# Mutations in a minibinder against a CinA C-terminal domain-containing protein

A phenylalanine is the only aromatic residue at this site on the target, a CinA C-terminal domain-containing protein from Gammaproteobacteria. It lies in a β-strand, among mostly charged and polar residues. Every structure and binding outcome here is computed, and none comes from an experiment.

Target sequence: MTETLSDLALQLSVELEKQSLTMATAESCTGGWVSQVLTAVPGSSGWFEGGIVSYSNAMKHRLLDVSEELLSTYGAVSQPVAEQMARGVARKLGVQASIAISGIAGPGGGTVDKPVGTVHIAWYRRGKTFSEAFLFTGDRQQVREQSVRVALSELIRLLQ

Starting binder sequence: ELILRVSTEPIYEDDSLYYYLHIVIFLRKNGEERIMLNRGGWFEYSSEEELREVIAEAEEEVAASYREVREKLAAQ

Predicted starting complex, target first:
Amino acid sequence: MTETLSDLALQLSVELEKQSLTMATAESCTGGWVSQVLTAVPGSSGWFEGGIVSYSNAMKHRLLDVSEELLSTYGAVSQPVAEQMARGVARKLGVQASIAISGIAGPGGGTVDKPVGTVHIAWYRRGKTFSEAFLFTGDRQQVREQSVRVALSELIRLLQ
Amino acid sequence: ELILRVSTEPIYEDDSLYYYLHIVIFLRKNGEERIMLNRGGWFEYSSEEELREVIAEAEEEVAASYREVREKLAAQ
């Protein structure tokens, strides 16, 4: 049985509350969907500080302190940018944990090196930054949903 | 047929020291390679004792990543 996004958000809330942690999100291609799932949990104001949707390079730099050099060198959909997004939102919002997502949900925007479905997800947790590169299949909504699911499930595992 | 590549190095960035970990796991079959996992990790440390701890943690992350891929393949 595949867990719902709501089930994952509830599991995450248990881990955050158990450890007295707060979290934040930095989203690009998911457009706020992680935050929507998290805030649907009753009592989420006790552990969810906020989210930043940074859809342009300028907003990634201004809101999240992502390096302009990294953006120009590696592009917005890249491991180092996602890692900086995760650390940046955690620092700006004063939280101990975060999720960052930057990717190409399609149907356009892909390249040979970064085809549609390329998504970088990063997680921050007190002095540690983790990241993973994915190539998700499916249409725009399916790529975004898989990104939300993995972002939640992996943070749960990293907190355990 | 699983191939594990691990890179580790110390990094100094933003006035902090990090132990960097990069894990790539490939499935090689019939001369073709498919990436099963591509994961990065930055572990901040501020002392030699903390460095030893983060190295041990990084080693566990490698083992966990390998188990994760094996479990995914077994579930297919």

Strand 3 of the 76-residue binder pairs with the target strand that carries this phenylalanine, F130. Binder residues N38, G40, W42 and E44 form backbone hydrogen bonds with target A133, S131, T129 and G127, respectively. Each trial mutates the working design, meaning the best binder so far, and a variant is carried forward only if it improves the prediction.

## Trial 1

The mutation is E to L at position 57 in helix 1, where the glutamate lies against target K128 and forms a salt bridge with it. The binder bearing leucine is predicted to stick to the target less well than the working design. L57 only grazes K128, suggesting that a hydrophobic side chain cannot replace the charge pair.

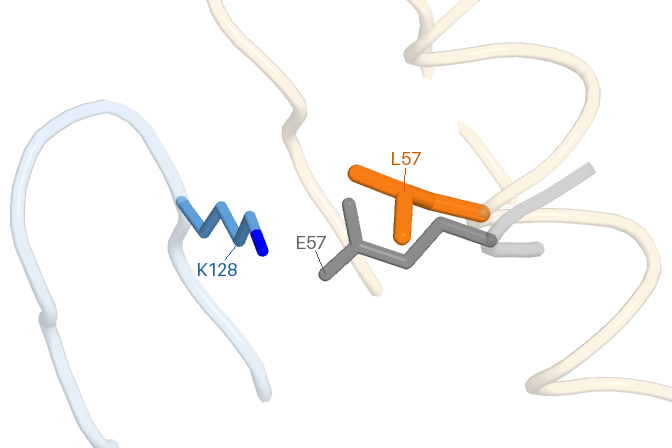
E to L at position 57, with the old side chain in gray, the new one in orange and target K128 in blue. Here and below, any dashes link polar atoms that lie close in one sampled model; the text follows the consensus of the predictions, so the two can differ.

## Trial 2

This trial combines E to R at position 13, R to F at position 39 and G to V at position 40. E13, in strand 1, brushes target Q84 and R87, while R39 forms a salt bridge with target E132 and G40 pairs with S131. In the prediction, the combination hurts binding severely. No reliable binding arrangement emerges. Valine may crowd the paired strands, but the charge changes could also be responsible.

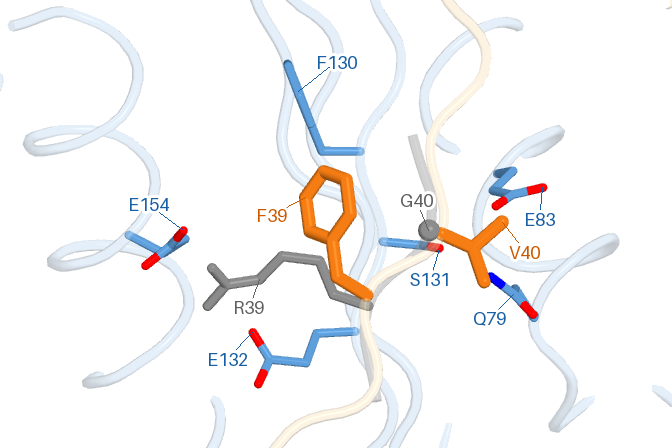
G to V at position 40 and R to F at position 39, overlaid on the earlier pose near target F130, S131 and E132.

## Trial 3

The mutation is N to D at position 38, where the asparagine rests against target A133 and pairs with its backbone. With this change, the working design is expected to be outperformed, so D38 is carried forward. The aspartate makes the same contacts, which leaves the gain unexplained.

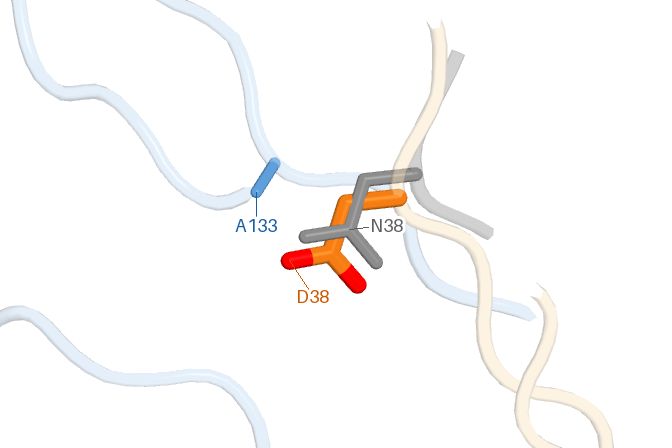
N to D at position 38, beside target A133.

## Trial 4

E to N at position 57 replaces the salt-bridge partner of target K128 with a shorter, neutral amide. The variant shows a large loss of predicted affinity and cannot be placed on the target with confidence. Since leucine also falls short, charge and reach probably matter more here than polarity alone.

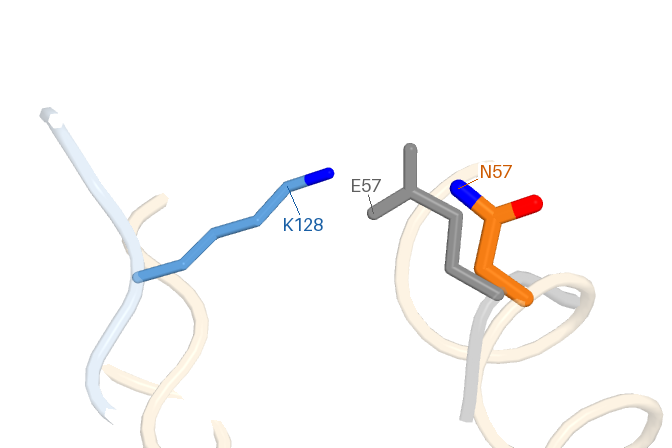
E to N at position 57, beside target K128.

## Trial 5

The mutations are H to V at position 22, G to F at position 41 and E to I at position 57. H22, in strand 2, grazes target Q79, G41 lightly touches target T129 and F130, and E57 pairs with K128. The binder ends up binding far worse in the model. F41 rests against target F130, but V22 and I57 make no lasting contact. Losing the K128 salt bridge is a plausible cause, although it is not isolated.

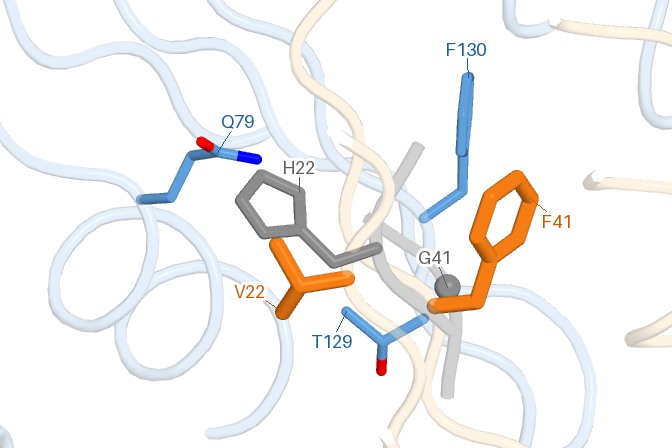
G to F at position 41 and H to V at position 22, with target Q79, T129 and F130.

## Trial 6

This trial makes E to D at position 13, H to K at position 22 and E to L at position 44. E13 now forms a salt bridge with target R87, H22 grazes Q79, and E44 pairs with the backbone of G127. The variant is predicted to hold the target less well than the working design. D13 keeps the bridge and K22 gains a hydrogen bond to Q79. However, L44 loses the backbone bond to G127, and binder G40 loses a hydrogen bond to S131, so weaker strand pairing may outweigh the new contact.

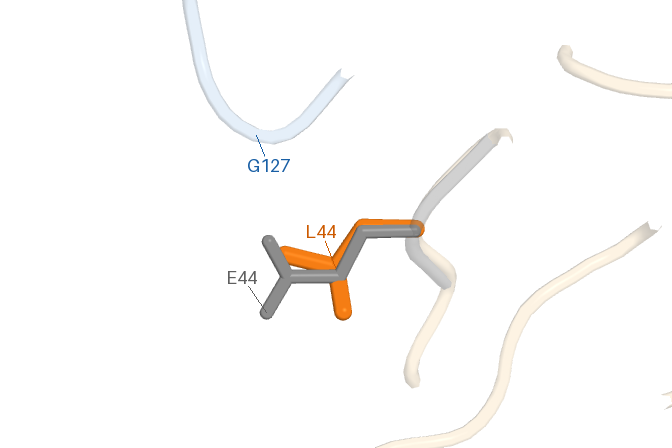
E to L at position 44, beside target G127.

## Trial 7

The mutation is H to Y at position 22, where the histidine has only marginal contact with target Q79. Evaluated computationally, it hurts binding badly. No dependable complex is obtained. The larger ring may fit poorly, but the original contact does little to explain so large a loss.

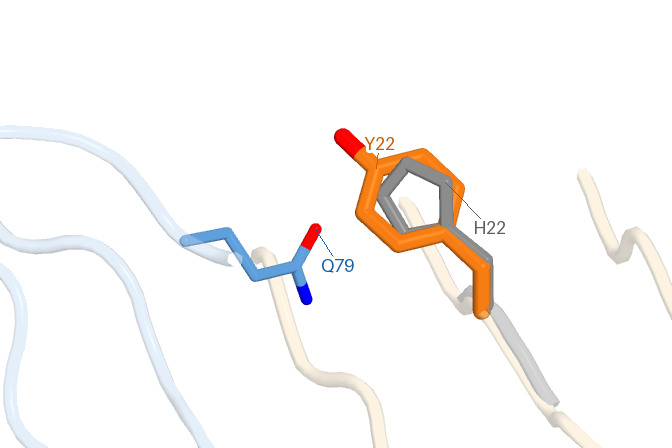
H to Y at position 22, overlaid on the earlier pose near target Q79.

## Trial 8

G to E at position 40 adds a side chain where the binder backbone hydrogen-bonds to target S131. If this mutation is made, the working design is expected to remain by far the better binder. The variant has no well-defined placement. Together with the valine variant in trial 2, this suggests that there is little room for a side chain here.

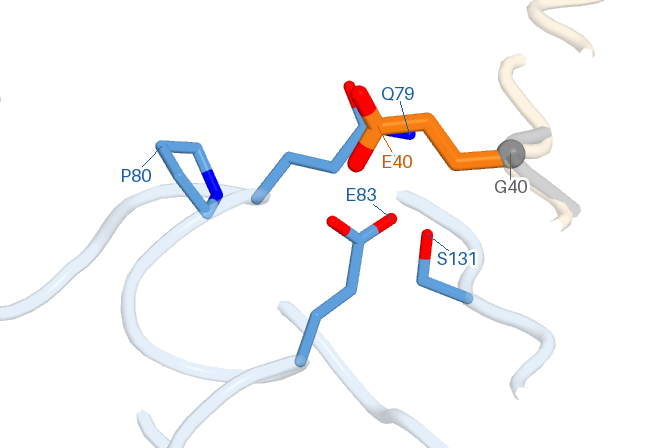
G to E at position 40, overlaid on the earlier pose near target Q79, P80, E83 and S131.

## Trial 9

The mutation is E to Y at position 61 in helix 1, where the glutamate currently forms a salt bridge with target R157. The result is a gain in predicted affinity, and Y61 is kept. The tyrosine lies against target F130, binder R39 settles against E132, and binder E68 no longer sits close to the like charge of E132. Covering the phenylalanine with another ring appears to be worth more than the lost bridge.

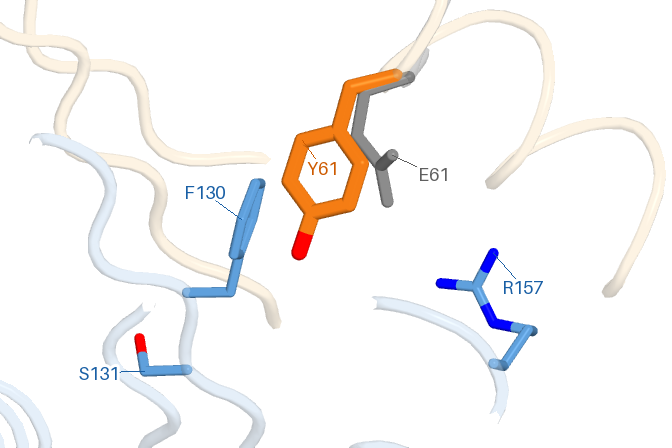
E to Y at position 61, with target F130, S131 and R157.

## Trial 10

The mutations are D to N at position 14, G to A at position 41 and F to Y at position 43. D14, in a loop, forms a salt bridge with target R91, G41 skims T129, and F43 lies against K128 and F130. The binder ends up with better predicted binding, and all three are carried forward. N14 has no stable contact, A41 reaches F130, and Y43 keeps both partners. The added methyl group may improve packing around F130, though no single mutation can be credited.

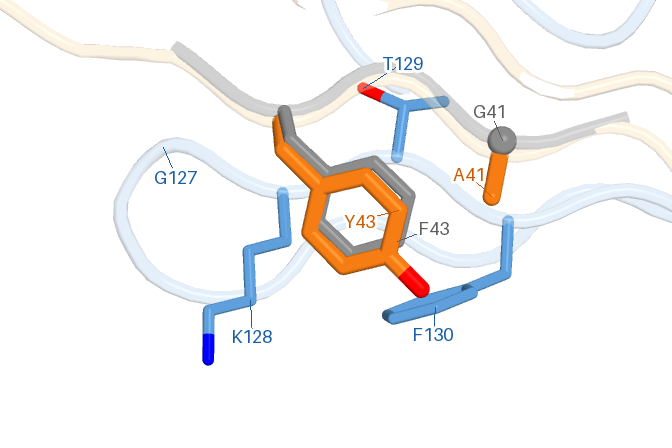
F to Y at position 43 and G to A at position 41, with target K128, T129 and F130.

## Trial 11

This trial combines D to E at position 38, R to K at position 39 and A to I at position 41. The original residues contact target A133, E132 and F130, respectively. The resulting binder is predicted to stick far less well than the working design. E38 keeps its contacts, but K39 lacks the salt bridge to E132. I41 touches F130 while binder Y43 ceases to, so the larger side chain may displace its aromatic neighbor. Either loss could contribute.

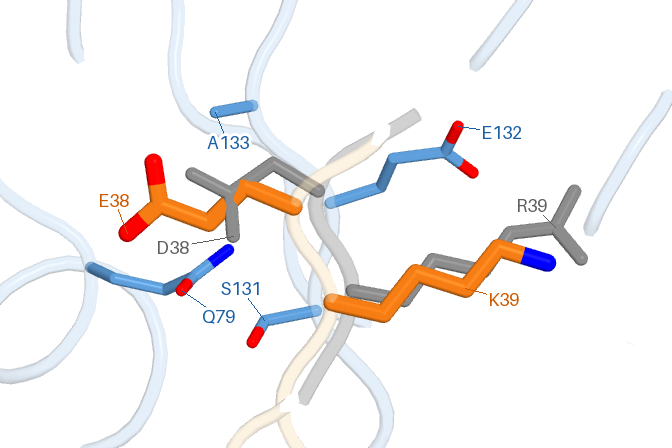
D to E at position 38 and R to K at position 39, with target S131, E132 and A133.

## Trial 12

The mutations are T to P at position 8, V to K at position 24 and W to Y at position 42. T8 and V24, in strands 1 and 2, have no lasting target contact. W42 lies against target E83, R87 and T129 and hydrogen-bonds to E83. The set hurts computed binding. Y42 keeps all but the R87 contact, and binder H22 replaces Y20 as a hydrogen-bond partner of target Q79. The smaller ring may be responsible, or proline and lysine may disturb the binder's own sheet.

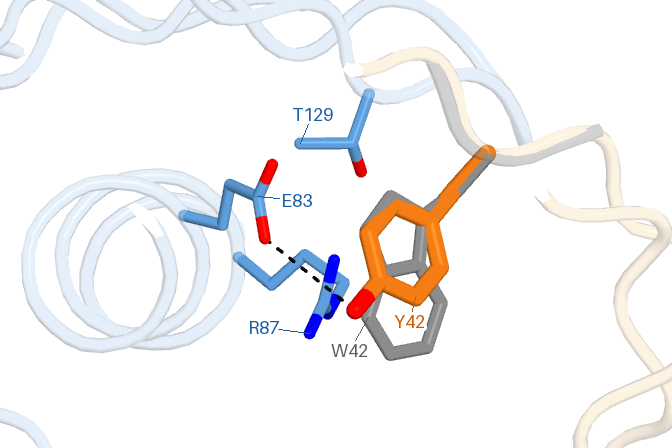
W to Y at position 42, with target E83, R87 and T129.

## Trial 13

Strand 3 receives L to F at position 37, W to F at position 42 and Y to L at position 43. L37 grazes target E132, W42 contacts E83, R87 and T129, and Y43 covers K128 and F130. With these changes made, the working design is expected to stay much the stronger binder. No credible complex is predicted. Phenylalanine's side chain cannot hydrogen-bond to E83 and leucine lacks a flat ring, so both may contribute.

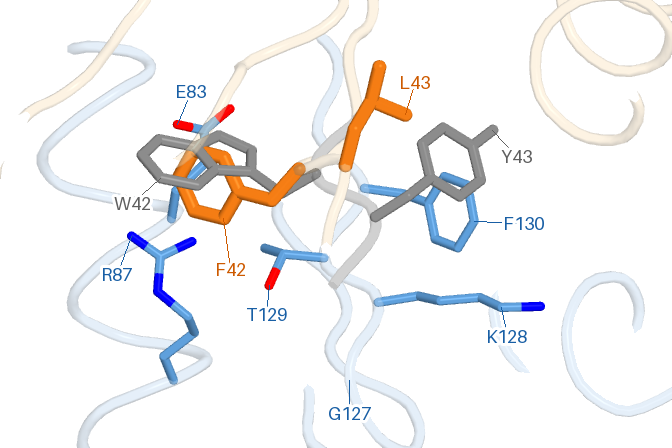
W to F at position 42 and Y to L at position 43, overlaid on the earlier pose near target E83, R87, K128 and F130.

## Trial 14

The mutations are A to D at position 41, E to Q at position 44 and E to R at position 68. A41 touches target F130, E44 pairs with G127, and E68, in helix 1, brushes R157. Predicted affinity drops sharply, and the binder's placement becomes uncertain. A carboxylate against the nonpolar F130 ring is a likely cost, although the other mutations cannot be excluded.

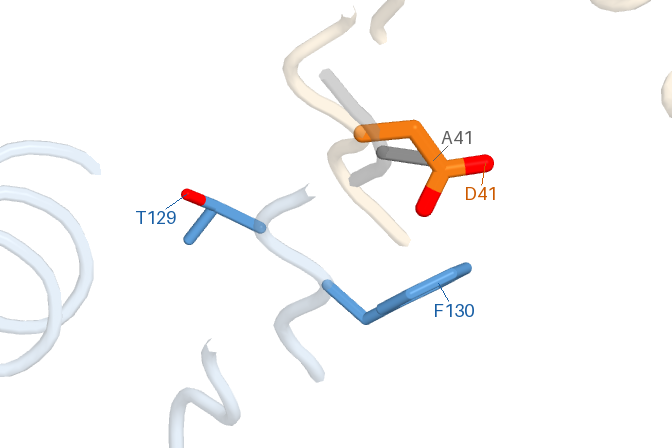
A to D at position 41, with target T129 and F130.

## Trial 15

E to V at position 68 removes a charge that only just reaches target R157. The binder is predicted to bind about as well as before, and the working design keeps E68. V68 has no persistent contact, consistent with a position at the margin of the interface.

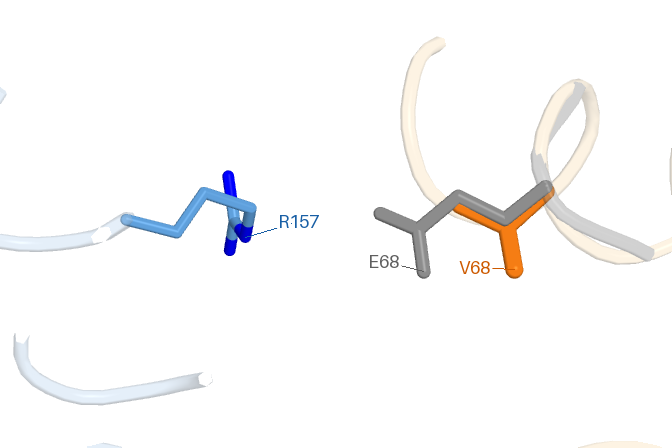
E to V at position 68, near target R157.

## Trial 16

The mutation is V to A at position 54, a helix 1 residue without a stable target contact. The binder bearing alanine is predicted to stick better than the working design, and A54 is kept. It makes no lasting contact either, so the interface does not explain the gain. A change in the binder's internal packing is one possibility.

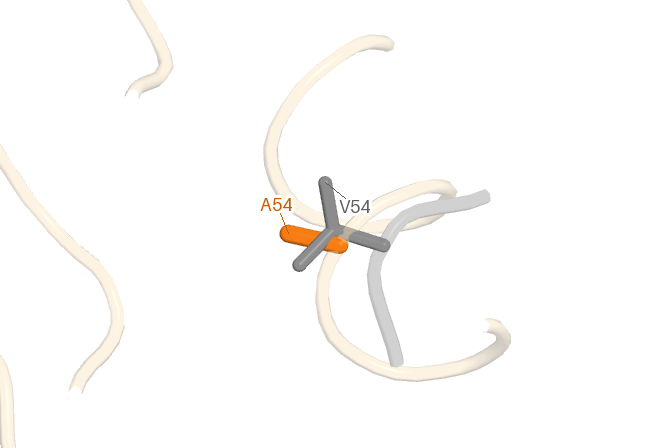
V to A at position 54, with no target residue near enough to draw.

## Trial 17

E to M at position 1 alters the start of strand 1, which does not consistently touch the target. In the calculation, it hurts binding severely. The variant cannot be positioned reliably, and the contacts offer no explanation.

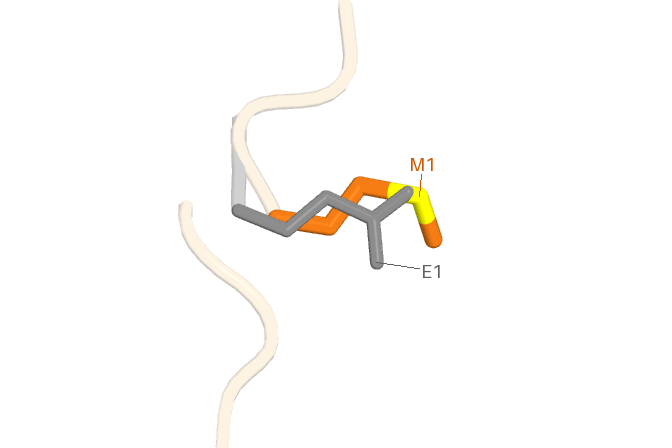
E to M at position 1, overlaid on the earlier pose with no target residue near enough to draw.

## The final design

The best design is the one from trial 16. It carries N14, D38, A41, Y43, A54 and Y61, has a confidently modelled interface, and is predicted to bind far better than the starting binder.

Final binder sequence: ELILRVSTEPIYENDSLYYYLHIVIFLRKNGEERIMLDRGAWYEYSSEEELREAIAEAEEYVAASYREVREKLAAQ

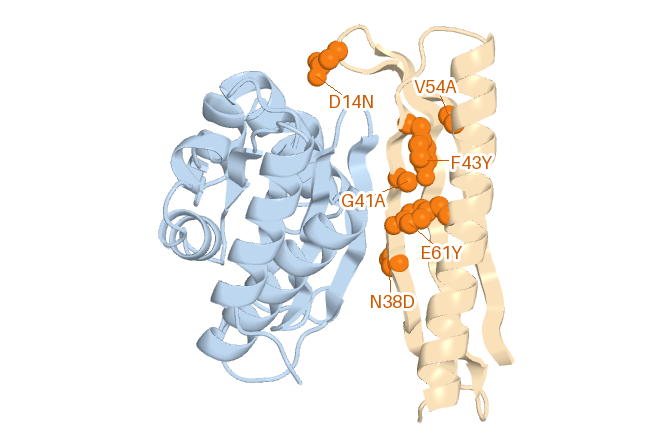
The final complex, with the target in pale blue, the binder in pale orange and side chains that differ from the start as orange spheres.

## What this target wants from a binder

The predictions favor a binder strand that pairs with the target backbone from G127 to A133, through positions 38, 40, 42 and 44. They prefer aspartate at 38 and glycine at 40. Around target F130, they favor a small alanine at 41 and aromatic rings at 43 and 61. Tryptophan at 42 spans target E83, R87 and T129 and hydrogen-bonds to E83. Complementary charges complete the interface, with binder E57, R39 and E13 meeting target K128, E132 and R87, respectively.

Single mutations argue against removing the charge at 57, or placing glutamate at 40, tyrosine at 22 or methionine at 1. Combined mutations argue, less firmly, against bulk or charge at 41, smaller side chains at 42, loss of the ring at 43, and replacement of R39 or E44. Salt bridges to target R91 and R157 appear dispensable, since designs that give them up while gaining contact with F130 are predicted to bind better.